Substitutions in a nanobody against a bacterial helix-turn-helix family protein

Target sequence: MPRIDERSWKKIFELGNNGKYDDEAYAEILATVLNLRVEKGLTQSDVARISGLSTSMISKIESQYTVPSVKNFLRYIFALDLDWELVHKR

Starting nanobody (VHH), with residues numbered sequentially rather than by an antibody scheme: QVQLVEYGGGSVQAGGYLRLSCVASGSISSLAAMGWYRQAPGKERELVASIISGILILYADSVKGRFTISRDNAKNTVYLQMNSLKPEDTAVYYCAATRKGSNGVDYWGQGTQVTVSS

This is the structural model for those sequences.
């Protein structure tokens, strides 16, 4: 399966993660979704076209230059032919 | 070092159900995500469902509403309840786990065959 380059991923992960749980959880969620894009062989342009977000916006989300709204993050997820659910804790 | 062992595969008729389980052992506190992939003959392995950071569940669109992933943290076990099975669900199903900070799936189970006949 294709993977994002480990060195590029570590740079992205470290930029977004300052050791707090909420920051770490977001970084891991973003990492997983980004890796799924790469696994599916989709480019940032492909996701932009499908989601209706600009390629620049996809690039900024993936590099953590910006933290997207929930709506825009869900558009990114839906562009990968994925659906989502929240974990029910207790 | 993490080991993943799948259980519960088998053959069923279309419209049937199966429940897969995956037991994780070893350095399980290092994991950020656990889930299921599948690979049908002649196809690439694809995500079925994943639980990420104990917060977010993702499903392939093709299984949403029919499959349910869940986790029993006390048993370090992830389940895949597969309902309304279709012949196109026939595949080898793999448990997958991703380490915190990793660039992809780090650990794979051996796979379990699921066969759905019409």
């Amino acid at each position: 399966m294709p993977r994002i380059d480990e060195r590029s991923w570590k740079k992205i992960f470290e930029l977004g993660n300052n050791g707090k749980y909420d920051d770490e959880a977001y970084a891991e969620i973003l990492a997983t979704v980004l890796n799924l894009r790469v696994e599916k062989g989709l480019t940032q342009s492909d996701v932009a076209r499908i989601s209706g977000l600009s390629t620049s916006m996809i690039s900024k989300i993936e590099s953590q230059y910006t933290v997207p709204s929930v709506k825009n993050f869900l558009r990114y997820i839906f562009a990968l032919d994925l659906d989502w659910e929240l974990v029910h804790k207790r | 070092q993490v080991q993943l062992v799948e259980y519960g595969g088998g053959s069923v008729q279309a419209g049937g159900y199966l429940r897969l389980s995956c037991v994780a052992s070893g350095s399980i506190s290092s994991l950020a995500a656990m889930g299921w992939y599948r690979q049908a003959p002649g196809k690439e392995r694809e995500l079925v469902a994943s639980i990420i950071s104990g917060i977010l569940i993702l499903y392939a669109d093709s299984v949403k509403g029919r499959f349910t992933i869940s986790r029993d943290n006390a048993k370090n076990t992830v389940y895949l309840q597969m309902n309304s099975l279709k012949p196109e669900d026939t595949a080898v199903y793999y448990c997958a786990a991703t380490r915190k900070g990793s660039n992809g799936v780090d650990y794979w189970g051996q796979g379990t065959q699921v066969t759905v006949s019409s």

All structures and binding outcomes described here come from computation, and none has been measured.

Variant 1. Ile52Leu/Leu56Ala changes two residues in the binder's CDR2. Ile52 rests against the target's helical Glu28, Ile29 and Thr32, and Leu56 against its Ile29 and Trp84. The predicted effect is strongly negative, so the starting sequence remains the working design. The variant cannot be placed reliably on the target. Alanine probably leaves a hydrophobic gap, though leucine's different branching at 52 may also matter.

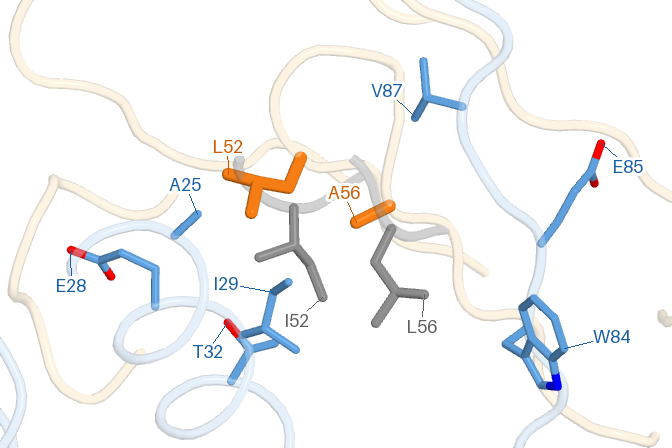
Ile52Leu/Leu56Ala, overlaid on the earlier pose near target Ile29, Thr32 and Trp84, with old side chains gray, new ones orange and target residues blue. These views use one predicted model apiece and draw its polar contacts as dashes; the text counts only contacts that most of the models share.

Variant 2. Gly54Phe/Lys100Arg alters CDR2 and CDR3. Gly54 only grazes target Val87 and Lys89, and Lys100 has similarly faint contact with target Glu24 and Glu28. The pair is predicted to be damaging and is dropped. No dependable binding geometry emerges, and such light original contacts do not explain why.

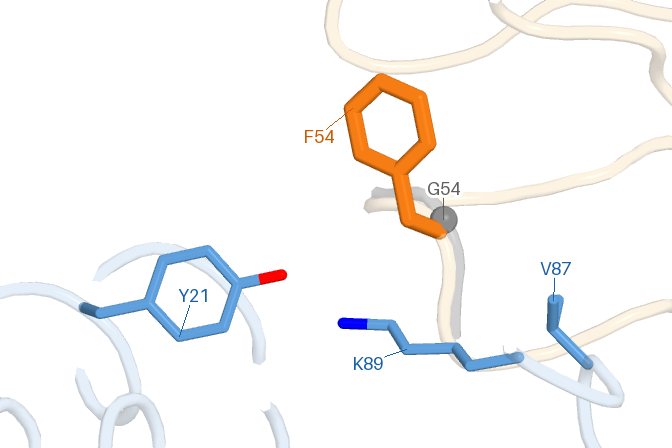
Gly54Phe beside target Tyr21, Val87 and Lys89.

Variant 3. Gly54Ser/Leu58Val again replaces the CDR2 glycine at the edge of target Val87 and Lys89, along with Leu58, which lies against target Ile77 and Trp84. This has a strongly negative predicted effect, and the working design stands. The position of the binder becomes uncertain. Valine may be too short to reach the hydrophobic surface that leucine covers, but its effect cannot be separated from the serine's.

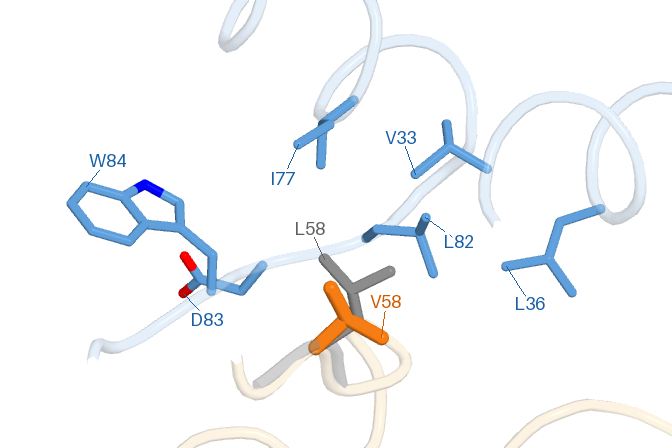
Leu58Val among target Val33, Leu36, Ile77 and Trp84.

Variant 4. Ala32His/Leu56Tyr puts rings at two binder positions. Ala32, in CDR1, touches target Glu28, while Leu56 sits against target Ile29 and Trp84. The combination is predicted to be severely damaging and is set aside. There is no trustworthy complex to inspect. Together with variant 1, this suggests that position 56 suits a medium-sized aliphatic side chain, although both variants carry a second substitution.

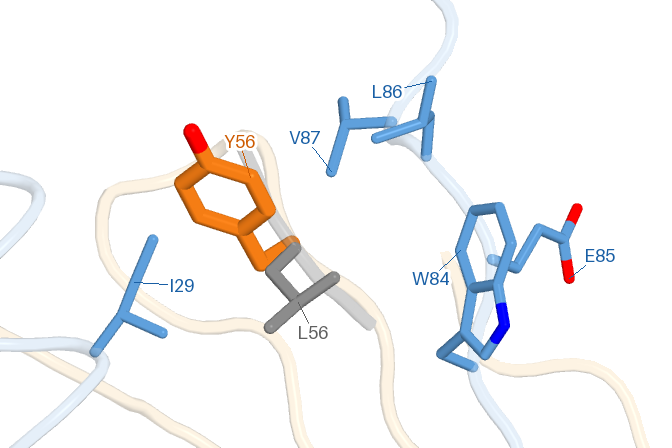
Leu56Tyr, overlaid on the earlier pose near target Ile29, Trp84 and Leu86.

Variant 5. Ile57Leu is a single CDR2 substitution. Ile57 forms a backbone-to-backbone hydrogen bond with Glu85 in the target's strand and also contacts Glu85 and Val87. The predicted effect is negative, so isoleucine stays. The model no longer settles on a clear arrangement. Beta-branched residues favor an extended backbone, so leucine, despite its equal size, may support this strand pairing less well.

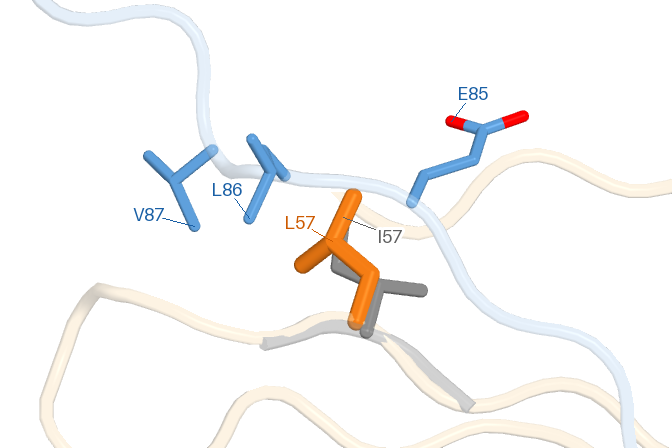
Ile57Leu alongside target Glu85, Leu86 and Val87.

Variant 6. Ile51Arg/Gly104Asn changes two peripheral binder residues. Ile51, in CDR2, brushes target Val87, and Gly104, in CDR3, brushes target Arg3 and Asn35. The variant is predicted to be damaging and is not kept. Its placement is unresolved, and the interface contacts offer little explanation. The cost may lie within the nanobody, where Ile51 could support CDR2 and glycine could help CDR3 turn.

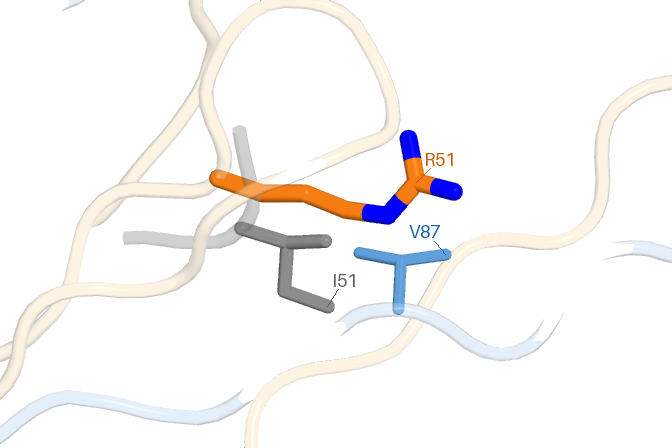
Ile51Arg near target Val87.

Variant 7. Ile55Val/Ile57Leu combines the preceding leucine substitution with a shorter side chain two places earlier in CDR2. Ile55 contacts target Tyr21 and pairs its backbone with target Val87, while Ile57 pairs with target Glu85. Here the predicted effect is strongly negative, leaving the working design unchanged. Again no reliable complex forms in the model. The penalty exceeds that of Ile57Leu alone, suggesting that valine adds a cost, perhaps by covering less of Tyr21.

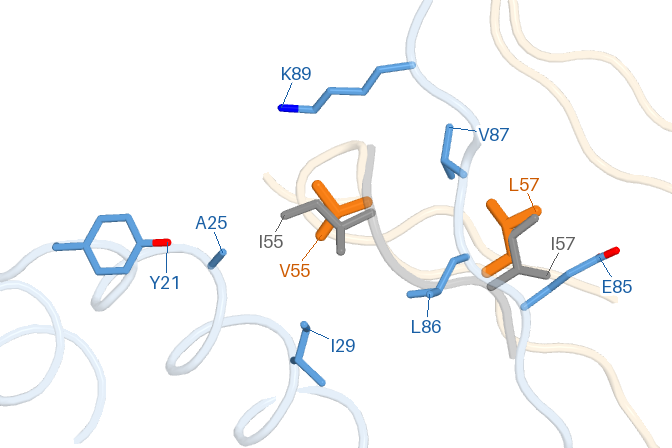
Ile55Val/Ile57Leu with target Tyr21, Glu85 and Val87.

Variant 8. Ala32Tyr/Gly101Tyr enlarges two small binder residues. Ala32, in CDR1, touches target Glu28, and the backbone of Gly101, in CDR3, hydrogen-bonds to target Trp9 and Glu28. The pair is predicted to be advantageous and becomes the working design. Tyr32 keeps the Glu28 contact, while Tyr101 lies against target Phe13 and Asn17 and hydrogen-bonds to the latter. Binder Ser53 gains a hydrogen bond to target Glu28, and binder Lys100 a salt bridge to target Glu24. The Gly101 hydrogen bonds and some contacts with target Met1 and Ile4 are lost. Added aromatic coverage plausibly outweighs these losses, though neither tyrosine is tested alone.

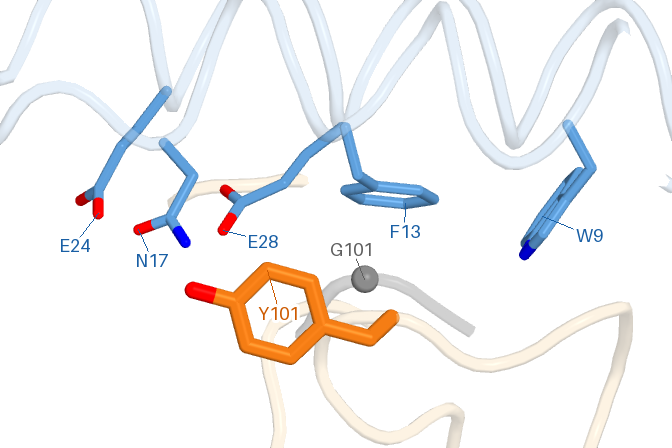
Gly101Tyr among target Trp9, Phe13, Asn17 and Glu28.

Variant 9. Gly54Asn/Ser102Gly removes a glycine from CDR2 and adds one to CDR3. Gly54 skims target Val87 and Lys89, and in the working design Ser102 only skims target Trp9, Phe13 and Asn35. The predicted effect is positive, and both substitutions are carried forward. Asn54 remains peripheral, Gly102 makes a backbone hydrogen bond to Trp9, and binder Tyr101 loses some contact with target Asn17. Glycine's flexibility may let the loop approach Trp9 more comfortably, but either substitution could be responsible.

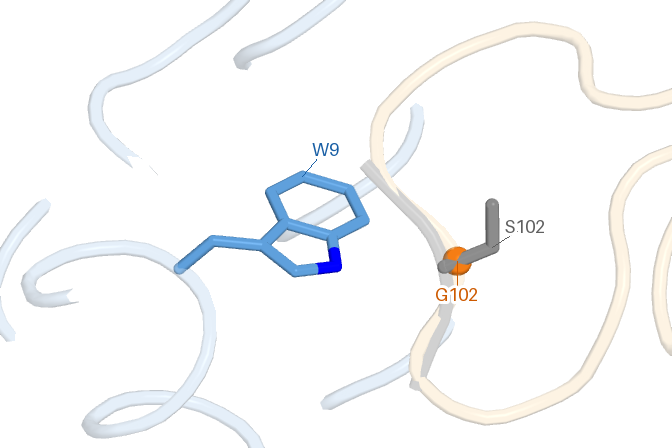
Ser102Gly next to target Trp9.

Variant 10. Ile55Arg introduces a charge into CDR2, where isoleucine leans on target Tyr21 and shares a backbone hydrogen bond with target Val87. It is predicted to be highly damaging, and Ile55 is retained. The binder has no well-defined position afterward. A long, charged side chain probably fits this hydrophobic contact poorly and gives up the beta-branching that suits strand pairing.

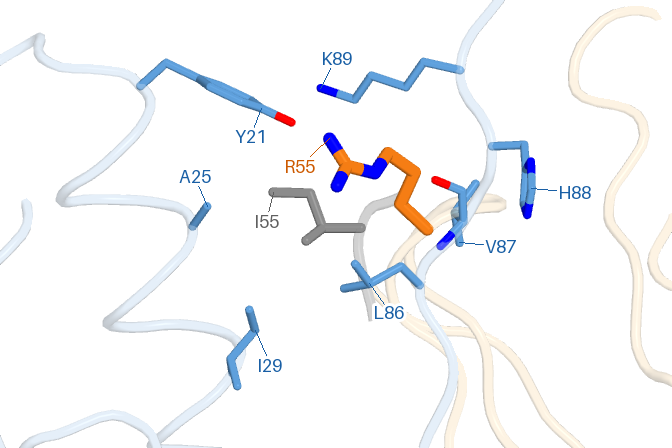
Ile55Arg, overlaid on the earlier pose near target Tyr21, Ile29, Val87 and Lys89.

Variant 11. Tyr59Lys places a charge at the end of CDR2. Tyr59 pairs its backbone with target Asp83 and rests its side chain against target Glu85. This substitution is predicted to be advantageous and joins the working design. Lys59 preserves the backbone bond and forms a salt bridge with Glu85. An unfavorable approach between binder Asp61 and target Asp83 disappears, while binder Ile52 and Trp108 pick up contacts with target Glu28 and Met1, respectively. Charge complementarity with this acidic stretch of strand is the likely reason.

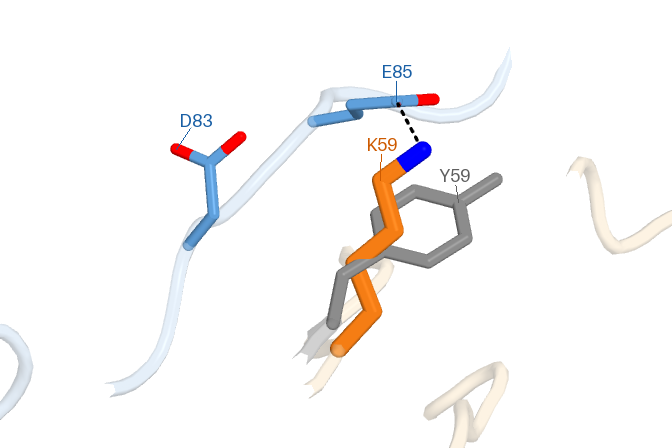
Tyr59Lys facing target Asp83 and Glu85.

Variant 12. Ile57Val/Leu58Tyr changes neighbors in the binder's CDR2 strand. Ile57 runs alongside target Glu85 and Val87, and Leu58 meets target Ile77 and Trp84. With a strongly negative predicted effect, the pair is discarded. The model gives no credible placement. Valine keeps the beta-branching at 57, so crowding by the large, more polar tyrosine is a reasonable suspect, though lost contact at 57 could contribute.

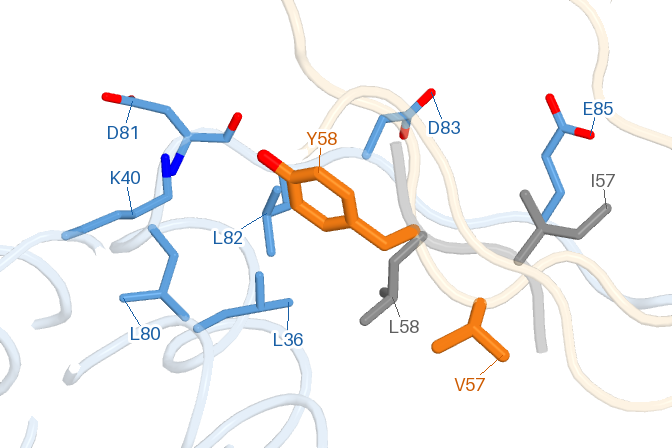
Ile57Val/Leu58Tyr, overlaid on the earlier pose near target Leu36, Leu82, Asp83 and Glu85.

Variant 13. Ser53Gly removes a CDR2 side chain from a position that touches target Ala25 and hydrogen-bonds to target Glu28. It is predicted to be tolerated, with essentially no change, and the working design keeps serine. Gly53 makes no consistent target contact. Binder Tyr32 and Ile52 lose contacts with target Phe13 and Glu28, respectively, while binder Tyr101 gains a backbone hydrogen bond to Glu28. The serine's interactions appear dispensable, perhaps because Glu28 finds another partner.

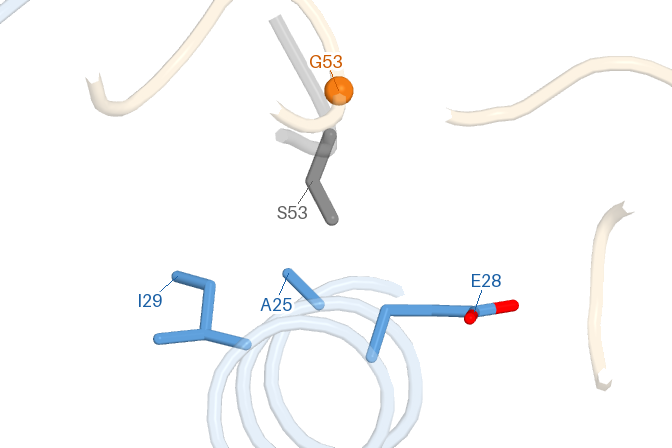
Ser53Gly beside target Ala25, Glu28 and Ile29.

Variant 14. Tyr32Gln/Asn103Gln alters CDR1 and CDR3. Tyr32 now contacts target Phe13 and Glu28. Asn103 nestles against target Arg3 and Trp9, hydrogen-bonding through its own backbone to Arg3 and also to the backbone of target Ile4. The predicted effect is negative, and neither substitution is kept. Gln32 retains only Glu28, and Gln103 keeps Ile4 and Trp9 but loses Arg3. The salt bridge from binder Lys100 to target Glu24 also goes. Both the missing ring and the longer amide may loosen the fit.

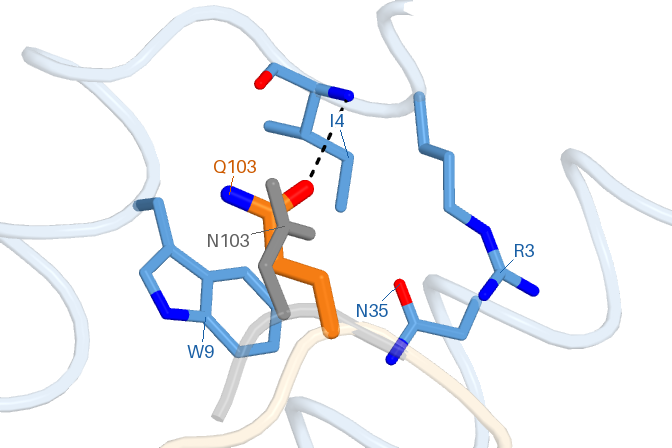
Asn103Gln among target Arg3, Ile4, Trp9 and Asn35.

Variant 15. Lys100Arg/Asp106Phe changes two CDR3 residues. Lys100 forms salt bridges with target Glu24 and Glu28, whereas Asp106 hardly reaches target Arg3. The variant is predicted to be severely damaging and is not adopted. Arg100 nevertheless keeps both salt bridges and adds contacts with target Trp9 and Phe13, and Phe106 meets target Asn35 and Glu39. Meanwhile, binder Gly102 and Asn103 lose their backbone hydrogen bonds to target Trp9 and Arg3, respectively. The larger side chains may distort the loop, though the contacts alone do not account for so large a penalty.

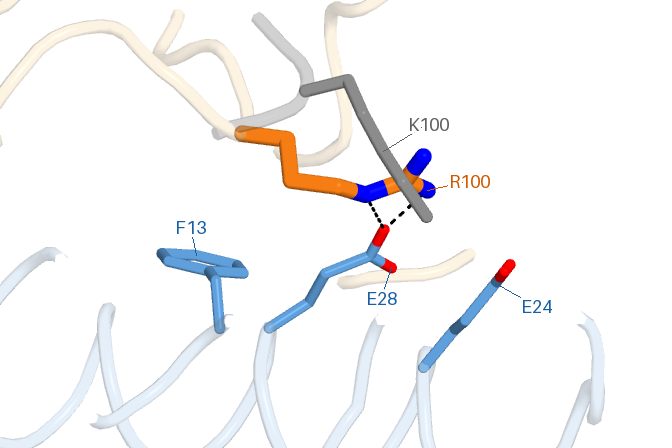
Lys100Arg with target Phe13, Glu24 and Glu28.

Variant 16. Tyr32Asn/Asn103Tyr exchanges residue types between CDR1 and CDR3. Tyr32 covers target Phe13 and Glu28, and Asn103 engages target Arg3, Ile4 and Trp9. The exchange has a negative predicted effect, so the working design holds. Asn32 touches only Glu28, and Tyr103 only Trp9. Binder Tyr101 gains a backbone bond to Glu28, but binder Ser53 loses its hydrogen bond there and Lys100 its salt bridge to target Glu24. As in variant 14, a ring at 32, a compact amide at 103, or both seem preferred.

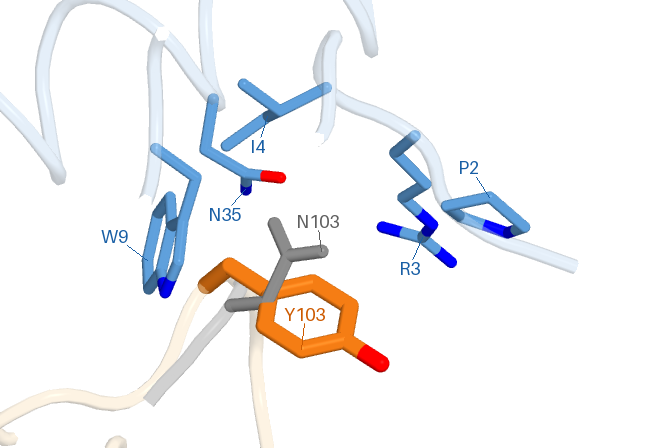
Asn103Tyr near target Arg3, Ile4, Trp9 and Asn35.

Variant 17. Ile52Tyr/Tyr101Phe adds a ring in CDR2 and removes a hydroxyl in CDR3. Ile52 fits against target Glu28, Ile29 and Thr32. Tyr101 contacts target Phe13 and Asn17, with hydrogen bonds to Asn17 and, through its backbone, to target Trp9. The predicted effect is strongly negative, and the variant is dropped. No convincing complex is obtained. Tyrosine may be too bulky against the helix, and phenylalanine lacks a hydroxyl to offer Asn17, but the two costs are not separable.

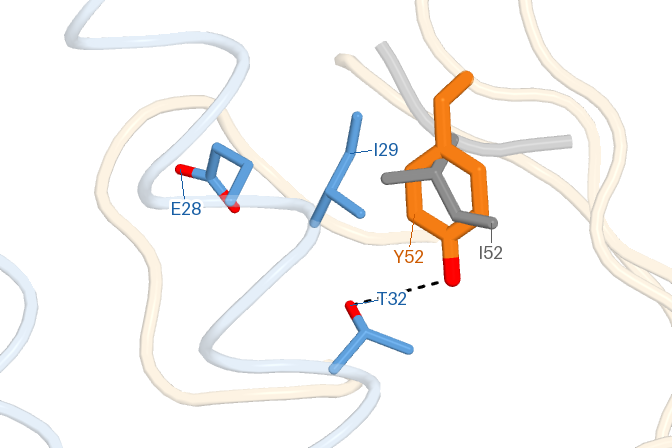
Ile52Tyr against target Glu28, Ile29 and Thr32.

The best design overall is variant 11, which carries Ala32Tyr/Gly54Asn/Tyr59Lys/Gly101Tyr/Ser102Gly. Its predicted advantage over the starting nanobody is large, and its modelled interface is moderately confident.

Final sequence: QVQLVEYGGGSVQAGGYLRLSCVASGSISSLYAMGWYRQAPGKERELVASIISNILILKADSVKGRFTISRDNAKNTVYLQMNSLKPEDTAVYYCAATRKYGNGVDYWGQGTQVTVSS

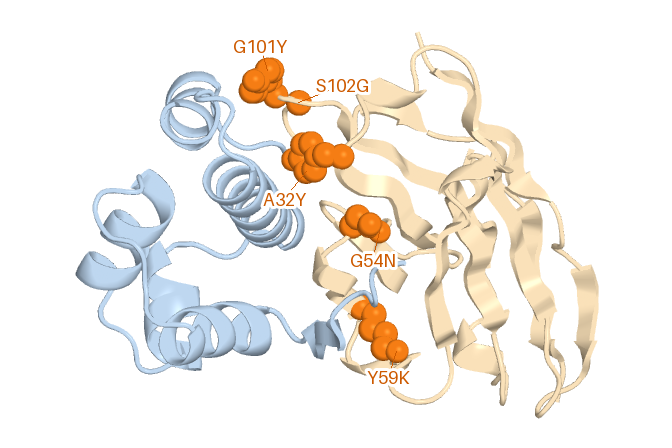
The final complex, with the target pale blue, the binder pale orange and side chains that differ from the start shown as orange spheres.

For this target, the predictions favor a CDR2 whose backbone pairs with target Asp83, Glu85 and Val87 and whose aliphatic side chains cover the adjoining hydrophobic surface. That means binder Ile52 against target Ile29 and Thr32, Ile55 against Tyr21, Leu56 and Leu58 around Trp84, and Ile57 along the strand. Every variant that alters one of these five residues fares worse in the predictions, although only positions 55 and 57 are tested singly. Framework residues Tyr37, Arg45, Leu47 and Trp108, never varied here, extend the interface to target Met1, Leu36 and Glu39.

Around that core, the predictions favor lysine at binder position 59 for target Glu85, and retaining Lys100 for target Glu24 and Glu28. They favor tyrosines at 32 and 101, taken as a pair, near target Phe13, and a compact Gly102 and Asn103 near target Trp9 and Arg3. Asn54 accompanies Gly102 without a clear role, and Ser53 appears optional. They argue against resizing or rebranching the CDR2 aliphatic residues, putting arginine at 55, and adding bulk at 100 and 106 together.